# Designing a minibinder against RlpA

The target, probable endolytic peptidoglycan transglycosylase RlpA from Chitinophagaceae: MKGIISLLVAIFLGITGLQAQQLPSAGDTSYCLAPEYFNVAPPVVTKTYMGIASFYSAHLDGTKTATGETFRNSKFTAASNHMPLNTWVRVTNLNNGNSVIVRINDRMHPRMKKKGRVVDLSRAAAKALDFMKKGLTKVKVEEVPAGTID

The starting binder, 91 residues long: MRREDRAALDELVEALRRNPALRELFAAGLAADADYGELSGEDGVEEAAEHFRRAFRPENRERLRRRLRARGVTERDFRAFERAVRLLARQ

Predicted complex (target, then binder):
């Protein structure tokens, strides 16, 4: 499997005459602060999921998600196969305690749930959780009311 | 390497040679692999596979095909590229 990818890289470099270069990350985290929400009460029963998180590649901006919306790495969204579309969740990186609120707007290939993947995050969300260098992290995912602000 | 896998790779090479648009798309896939930092081995392969599975999902495939056709990619070369992506994404 790895041999095929390495072969494809070598072929591509030979065709184009390009040397291998590391492309810069396109992480832009522009967002507007929402108004203060100081009256949010936690739910009595909250569904919680544990597993592995990763994130979308930079090139997927402009593709359609499972909700039919246009995917943007700058927005705080995620893919999951564990909960209904449009569920809001708090995702906590268990390695450092950082958390972010995202809305589930997409799905993953079914094999990803079998492999323990619980969410794939937009790059803005992954950057806020501070694990992009490692590529994967363990997370806790908690359902929260829509509009929740941390 | 299997004989049919070699034939699919040969078709990919020719499709990439003919089409700058396919070279750009292929390079974006390689950049996506690099974006996962220190991730390697089977985990790195899985992330690359999921990138391509998302790019070629039914809800995205026709839009991608139209964009590539507008840039001169023939149906034959699009299908050659798609076959190669399916090899990477086969699980």
């Amino acid at each position: 499997m790895k041999g095929i990818i390495s072969l494809l890289v070598a072929i591509f470099l030979g065709i184009t005459g390009l040397q291998a270069q590391q492309l810069p990350s396109a992480g832009d985290t522009s967002y507007c602060l929402a108004p203060e929400y100081f009256n949010v009460a936690p739910p009595v029963v909250t569904k919680t999921y544990m597993g592995i998180a990763s994130f979308y590649s930079a090139h997927l901006d402009g593709t359609k998600t499972a909700t039919g919306e246009t995917f943007r790495n700058s927005k705080f969204t995620a893919a999951s196969n564990h909960m209904p579309l449009n569920t809001w969740v708090r995702v906590t990186n268990l390695n450092n305690g950082n958390s972010v609120i995202v809305r589930i707007n997409d799905r993953m290939h079914p094999r990803m749930k079998k492999k323990g993947r619980v969410v794939d995050l937009s790059r803005a969300a992954a950057k806020a959780l501070d694990f992009m260098k490692k590529g994967l992290t363990k997370v806790k995912v908690e359902e929260v009311p829509a509009g929740t602000i941390d | 390497m299997r004989r049919e896998d070699r034939a699919a790779l040969d078709e990919l090479v020719e499709a990439l040679r003919r089409n700058p648009a396919l070279r750009e798309l292929f390079a974006a896939g390689l950049a996506a692999d690099a974006d996962y930092g220190e991730l390697s081995g089977e985990d790195g392969v899985e992330e690359a596979a999921e990138h391509f599975r998302r790019a070629f999902r039914p809800e995205n495939r026709e839009r991608l095909r139209r964009r590539l056709r507008a840039r001169g990619v023939t149906e034959r070369d699009f299908r050659a590229f798609e076959r190669a992506v399916r090899l990477l994404a086969r699980q």

Binder helix 3 lies across a site that mixes the target's Y56, L60 and M112 with its charged R111, R117 and D120. Binder loops reach target D106, R123 and K133, while helices 1, 2 and 5 meet a hydrophobic target helix bearing L8 and F12.

All structures and outcomes here are computed, with nothing measured. Each step makes swaps in the parent, the best design so far.

## L9V/D35T

What is the predicted consequence of L9V/D35T for target engagement?

Probably weaker engagement. In the parent, binder L9 in helix 1 touches target L8, and loop residue D35 forms a salt bridge with target R123. Valine is shorter and threonine uncharged, so both contacts may suffer, but the variant cannot be placed reliably.

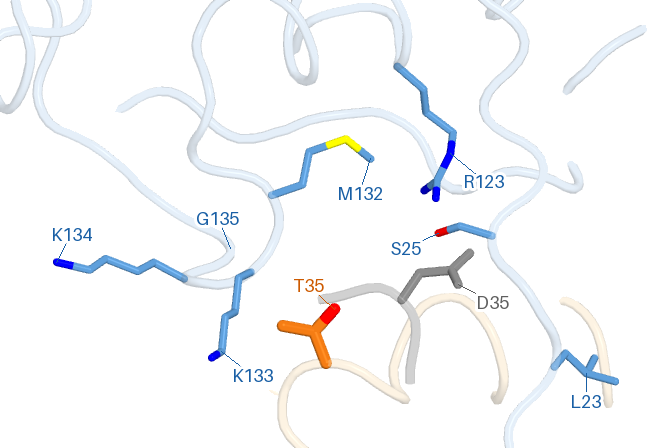
D35T overlaid on the parent's pose, with the old side chain gray, the new one orange, and target residues including R123 and K133 blue. Throughout, dashed lines are the polar contacts of just the one model drawn; some don't hold up in repeat predictions, and the text doesn't count them.

## A27W/E47S

Does A27W/E47S bring about stronger binding than the parent's?

No, predicted binding weakens. Binder A27 in helix 2 rests against target F12, while E47 in helix 3 hydrogen-bonds to target S54 and pairs with R117. Tryptophan may be too bulky, and serine lacks glutamate's reach and charge, though the variant's position is too uncertain to confirm either problem.

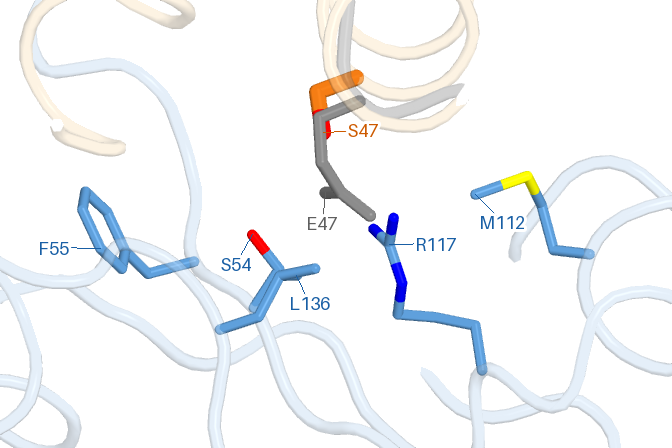
E47S beside target S54, F55 and R117.

## N60E/Q91L

Would N60E/Q91L help or hurt the interaction?

It is predicted to hurt badly. Binder N60 in helix 4 touches target T63 and hydrogen-bonds to the backbone of K64, whereas the terminal Q91 only grazes the target. Glutamate cannot donate a hydrogen bond as asparagine can, which might matter, but no dependable pose emerges.

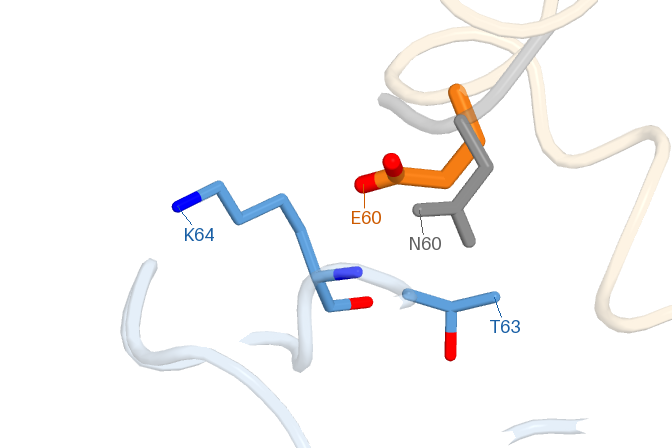
N60E overlaid on the parent's pose, near target T63 and K64.

## D35F/E46D

Is binding preserved, improved or reduced following D35F/E46D?

Reduced, by prediction. Phenylalanine removes the charge that pairs with target R123. Aspartate shortens binder E46 in helix 3, which bridges to target R111 and touches M112 and K115. Poorer charge pairing is plausible, although the new arrangement is unresolved.

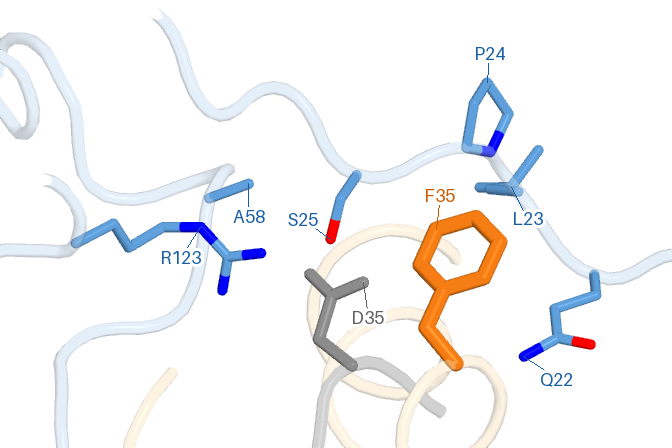
D35F overlaid on the parent's pose, near target A58 and R123.

## L12F/R53Y

How is L12F/R53Y expected to affect engagement?

Engagement is probably stronger, and this becomes the parent. Binder F12 in helix 1 settles against target L8, which leucine hardly reached. In helix 3, Y53 lies against target M108 and H109, removing a positive charge near target R111, which now pairs with binder E50. Fuller packing and less repulsion could both contribute.

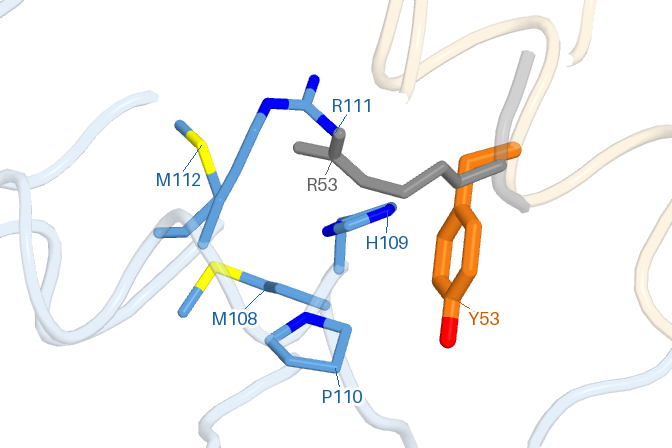
R53Y beside target M108, H109 and R111.

## E47R/R54I

Does E47R/R54I strengthen binding over the parent's?

No, predicted binding weakens greatly. Binder R47 keeps the hydrogen bond to target S54 but faces R117 with a like charge. Also in helix 3, I54 still touches target Y56 and L60 but loses the salt bridge to D120. This region appears to need matching charges as well as packing.

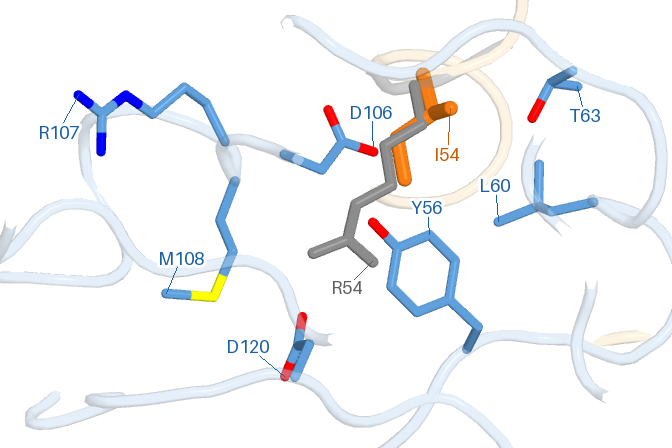
R54I among target Y56, L60 and D120.

## F12W/L88A

Would F12W/L88A help or hurt the interaction?

It hurts severely in the prediction. Binder W12 switches from target L8 to target F12, and A88 in helix 5 loses leucine's contact with target I5. Binder H51 also loses its hydrogen bond to target S57. Resizing these side chains may spoil the fit around the hydrophobic helix.

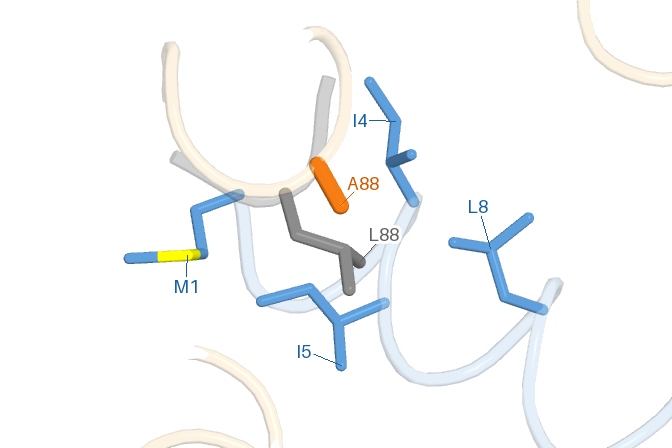
L88A near target I4, I5 and L8.

## E42R/L88W

Is binding preserved, improved or reduced after E42R/L88W?

Predicted binding is reduced. Reversing the charge at binder position 42, in helix 3, trades a salt bridge with target K2 for contacts with F55, G135 and L136. Binder W88 loses target I5, and E38 loses its backbone hydrogen bond to target K133. The new contacts apparently fail to compensate.

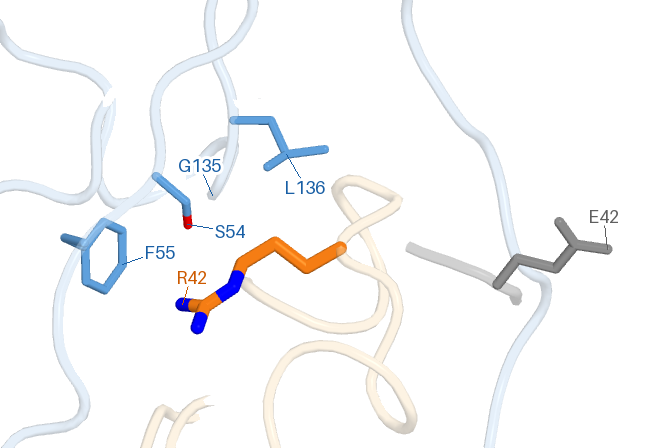
E42R near target F55, G135 and L136, with the parent overlaid on the new pose.

## F26S/R90S

What should F26S/R90S do to target engagement?

It is predicted to weaken it. Binder F26 in helix 2 lies against target L8 and F12, while R90 in helix 5 only brushes target M1. Neither serine keeps a lasting contact. Losing the aromatic ring seems the likelier cause, though the swaps are not separated.

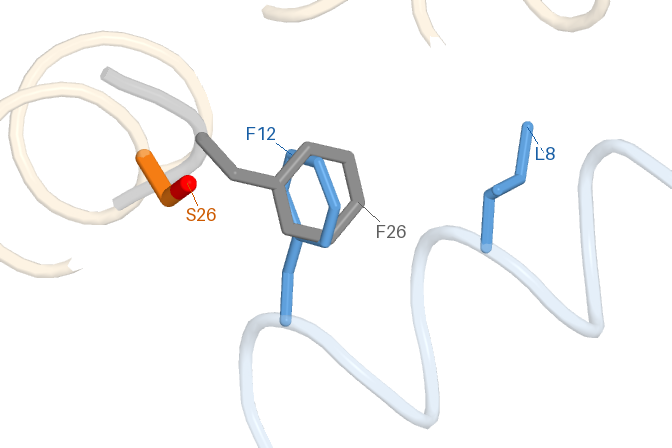
F26S beside target L8 and F12.

## E46A/Y53R

Does E46A/Y53R give stronger binding than the parent's?

No, modelled binding weakens. Binder A46 still touches target K115 but cannot keep the parent's salt bridge to it. Binder R53 loses target M108 and again puts a positive charge near R111, and the pose shifts. Both swaps plausibly suit this basic patch less well.

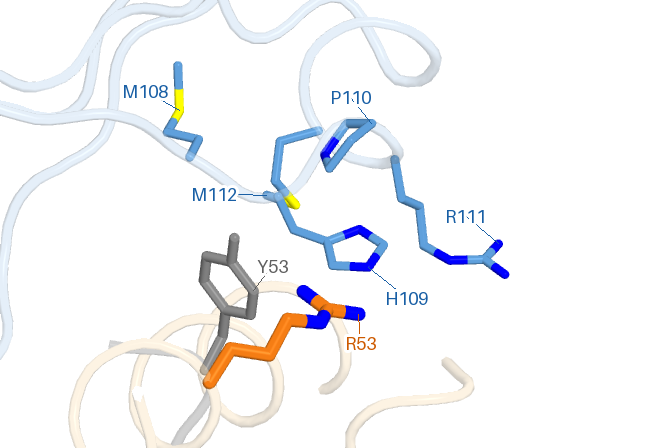
Y53R beside target M108, H109 and R111.

## F26V/R57K

Would F26V/R57K help or hurt at the interface?

It is expected to hurt considerably. Binder V26 keeps target F12 but no longer reaches L8. In the loop after helix 3, K57 retains the salt bridge to target D106 but loses arginine's hydrogen bond to the K64 backbone. Shape may matter here even when hydrophobicity and charge are conserved.

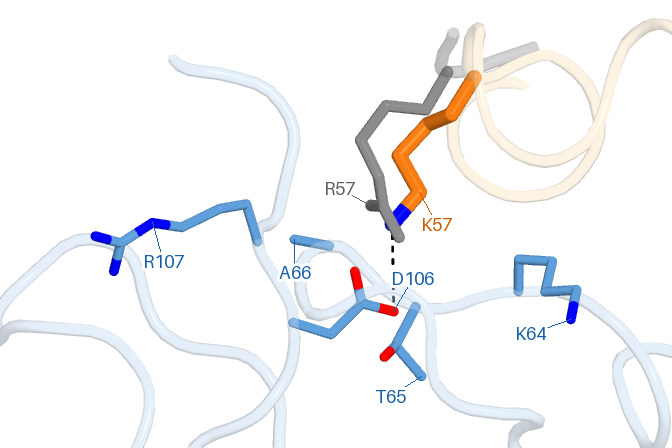
R57K near target K64 and D106.

## L30F/A31G

Is binding preserved, improved or reduced with L30F/A31G?

Predicted binding improves, making this the parent. Binder F30 in helix 2 gives up leucine's contacts with target V9 and F12, and neither it nor G31 holds the target steadily. Nearby, binder D33 gains a backbone hydrogen bond to target H59, as does D35 to target R123, while Y36 leaves target F55 and Y56. Glycine may let this loop rearrange, but neither swap can be credited alone.

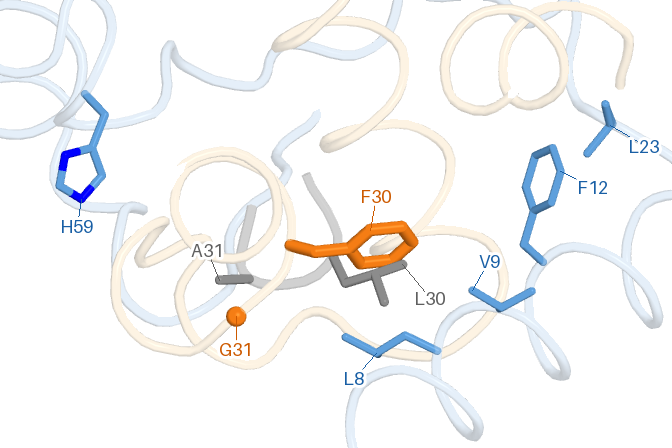
L30F/A31G with target V9, F12 and H59.

## F26W/Y36E

What is the predicted effect of F26W/Y36E on engagement?

Probably much weaker engagement. Binder W26 loses target L8, and E36 in the loop leaves target S57, merely skimming R123 and M132. Binder D33's hydrogen bond to target H59 also disappears. An oversized ring, a disturbed loop or both could be responsible.

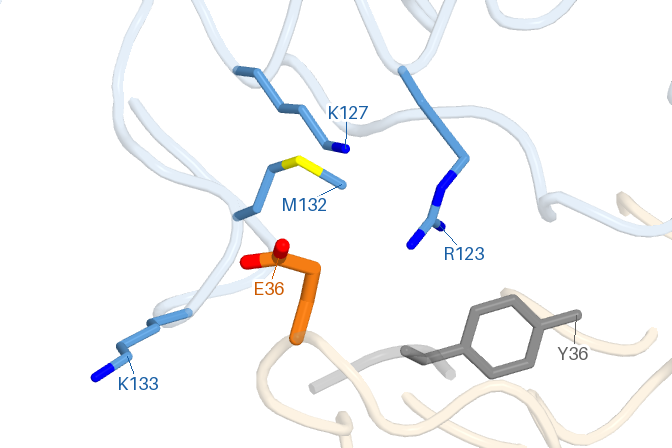
Y36E near target R123 and M132, with the parent overlaid on the new pose.

## A28R/G29S

Does A28R/G29S bring about stronger binding?

No, predicted binding falls sharply. In helix 2, binder position 28 still touches target H59, and position 29 still has no regular partner. Binder D33 and D35 lose packing against target H59 and R123, respectively, suggesting a disturbed loop, but the direct contacts do not explain so large a drop.

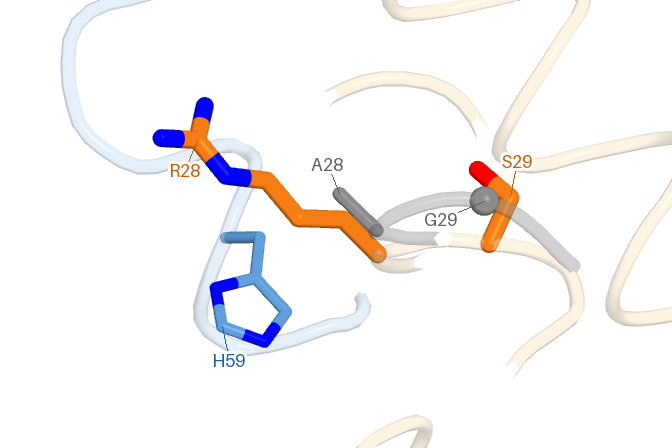
A28R/G29S near target H59, with the parent overlaid on the new pose.

## D10E/L16M

Would D10E/L16M help or hurt the interaction?

It is computed to hurt greatly. Neither helix 1 position steadily contacts the target in the parent, and binder M16 gains target F12. Binder D33 and D35 again lose packing, so the effect may be indirect; its size remains unexplained.

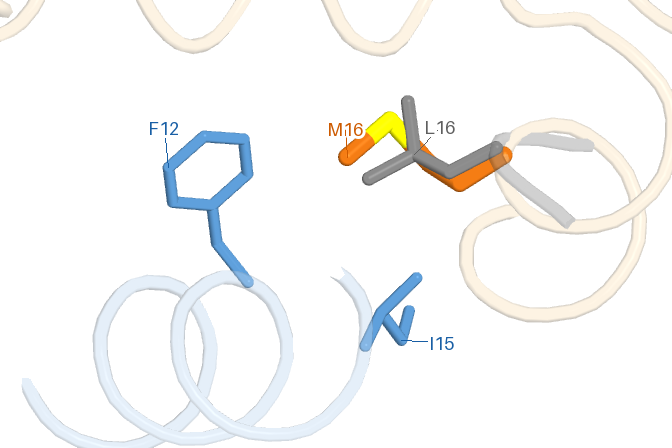
L16M near target F12 and I15, with the parent overlaid on the new pose.

## A34R/R54L

Is binding preserved, improved or reduced following A34R/R54L?

Greatly reduced, by prediction. Binder L54 keeps target Y56 and L60 but, like isoleucine, cannot pair with D120. Binder R34 loses alanine's faint contacts, and its loop neighbours D33 and D35 lose their backbone hydrogen bonds to the target. Either region could account for the decline.

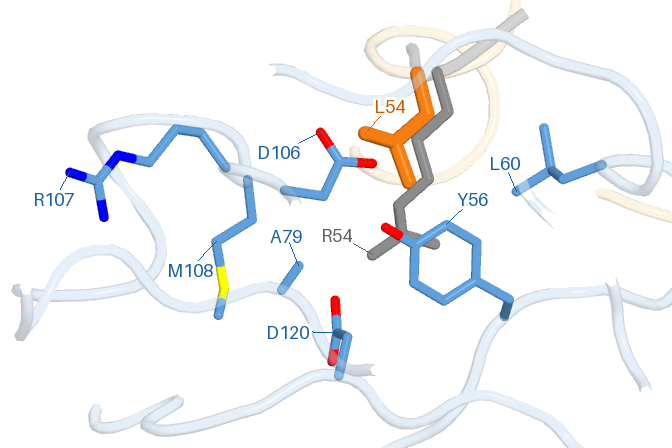
R54L among target Y56, L60 and D120.

## G44A/R54Q

How is engagement expected to change with G44A/R54Q?

It probably weakens. Binder position 44 in helix 3 has no steady target partner either way. Binder Q54 keeps target L60 and hydrogen-bonds to the R107 backbone, but loses Y56 and D120. A neutral polar group seems an incomplete substitute for arginine.

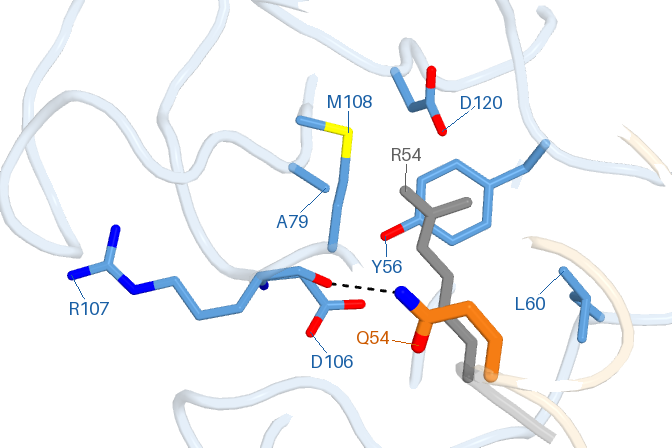
R54Q among target L60, R107 and D120.

## D35E/E50R

Does D35E/E50R yield stronger binding than the parent's?

No, predicted binding is far weaker. Binder E35 keeps the salt bridge to target R123 but loses the packing and backbone hydrogen bond. In helix 3, R50 loses the hydrogen bond to target H109's backbone and brings a positive charge near K115. The pose shifts, perhaps from repulsion and a poorer loop fit.

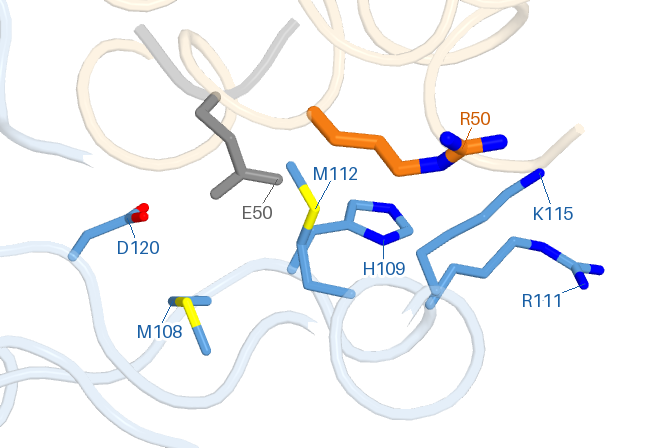
E50R near target H109, R111 and K115.

## What does this target want from a binder?

The best design carries L12F/L30F/A31G/R53Y and is predicted, with a confidently modelled interface, to bind far better than the start: MRREDRAALDEFVEALRRNPALRELFAAGFGADADYGELSGEDGVEEAAEHFYRAFRPENRERLRRRLRARGVTERDFRAFERAVRLLARQ

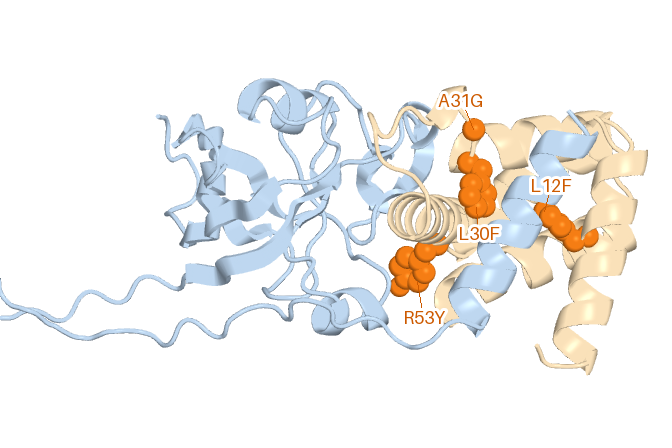
The final complex, with the target pale blue, the binder pale orange and side chains changed from the start as orange spheres.

The predictions favor a helix 3 matched to the target's charges. Acidic binder residues E46, E47 and E50 face the region around target H109, K115 and R117. Binder H51 hydrogen-bonds to target S57, and a neutral aromatic Y53 lies against target M108, H109 and P110. Binder R54 combines packing with a salt bridge to target D120, and every variant replacing it fares worse.

Around that helix, they favor binder F26 against target L8, a short acidic D35 at target R123, an aromatic Y36 at target S57, R57 at target D106 and N60 at the target K64 backbone. The loop following binder F30 and G31 also reaches target H59 through D33 and target K133 through E38.

They disfavor added positive charge near the target's basic residues, resizing binder F26 or L88, and swaps that loosen the loop around binder D33 and D35. Because the swaps come in pairs, each single-position preference remains an inference.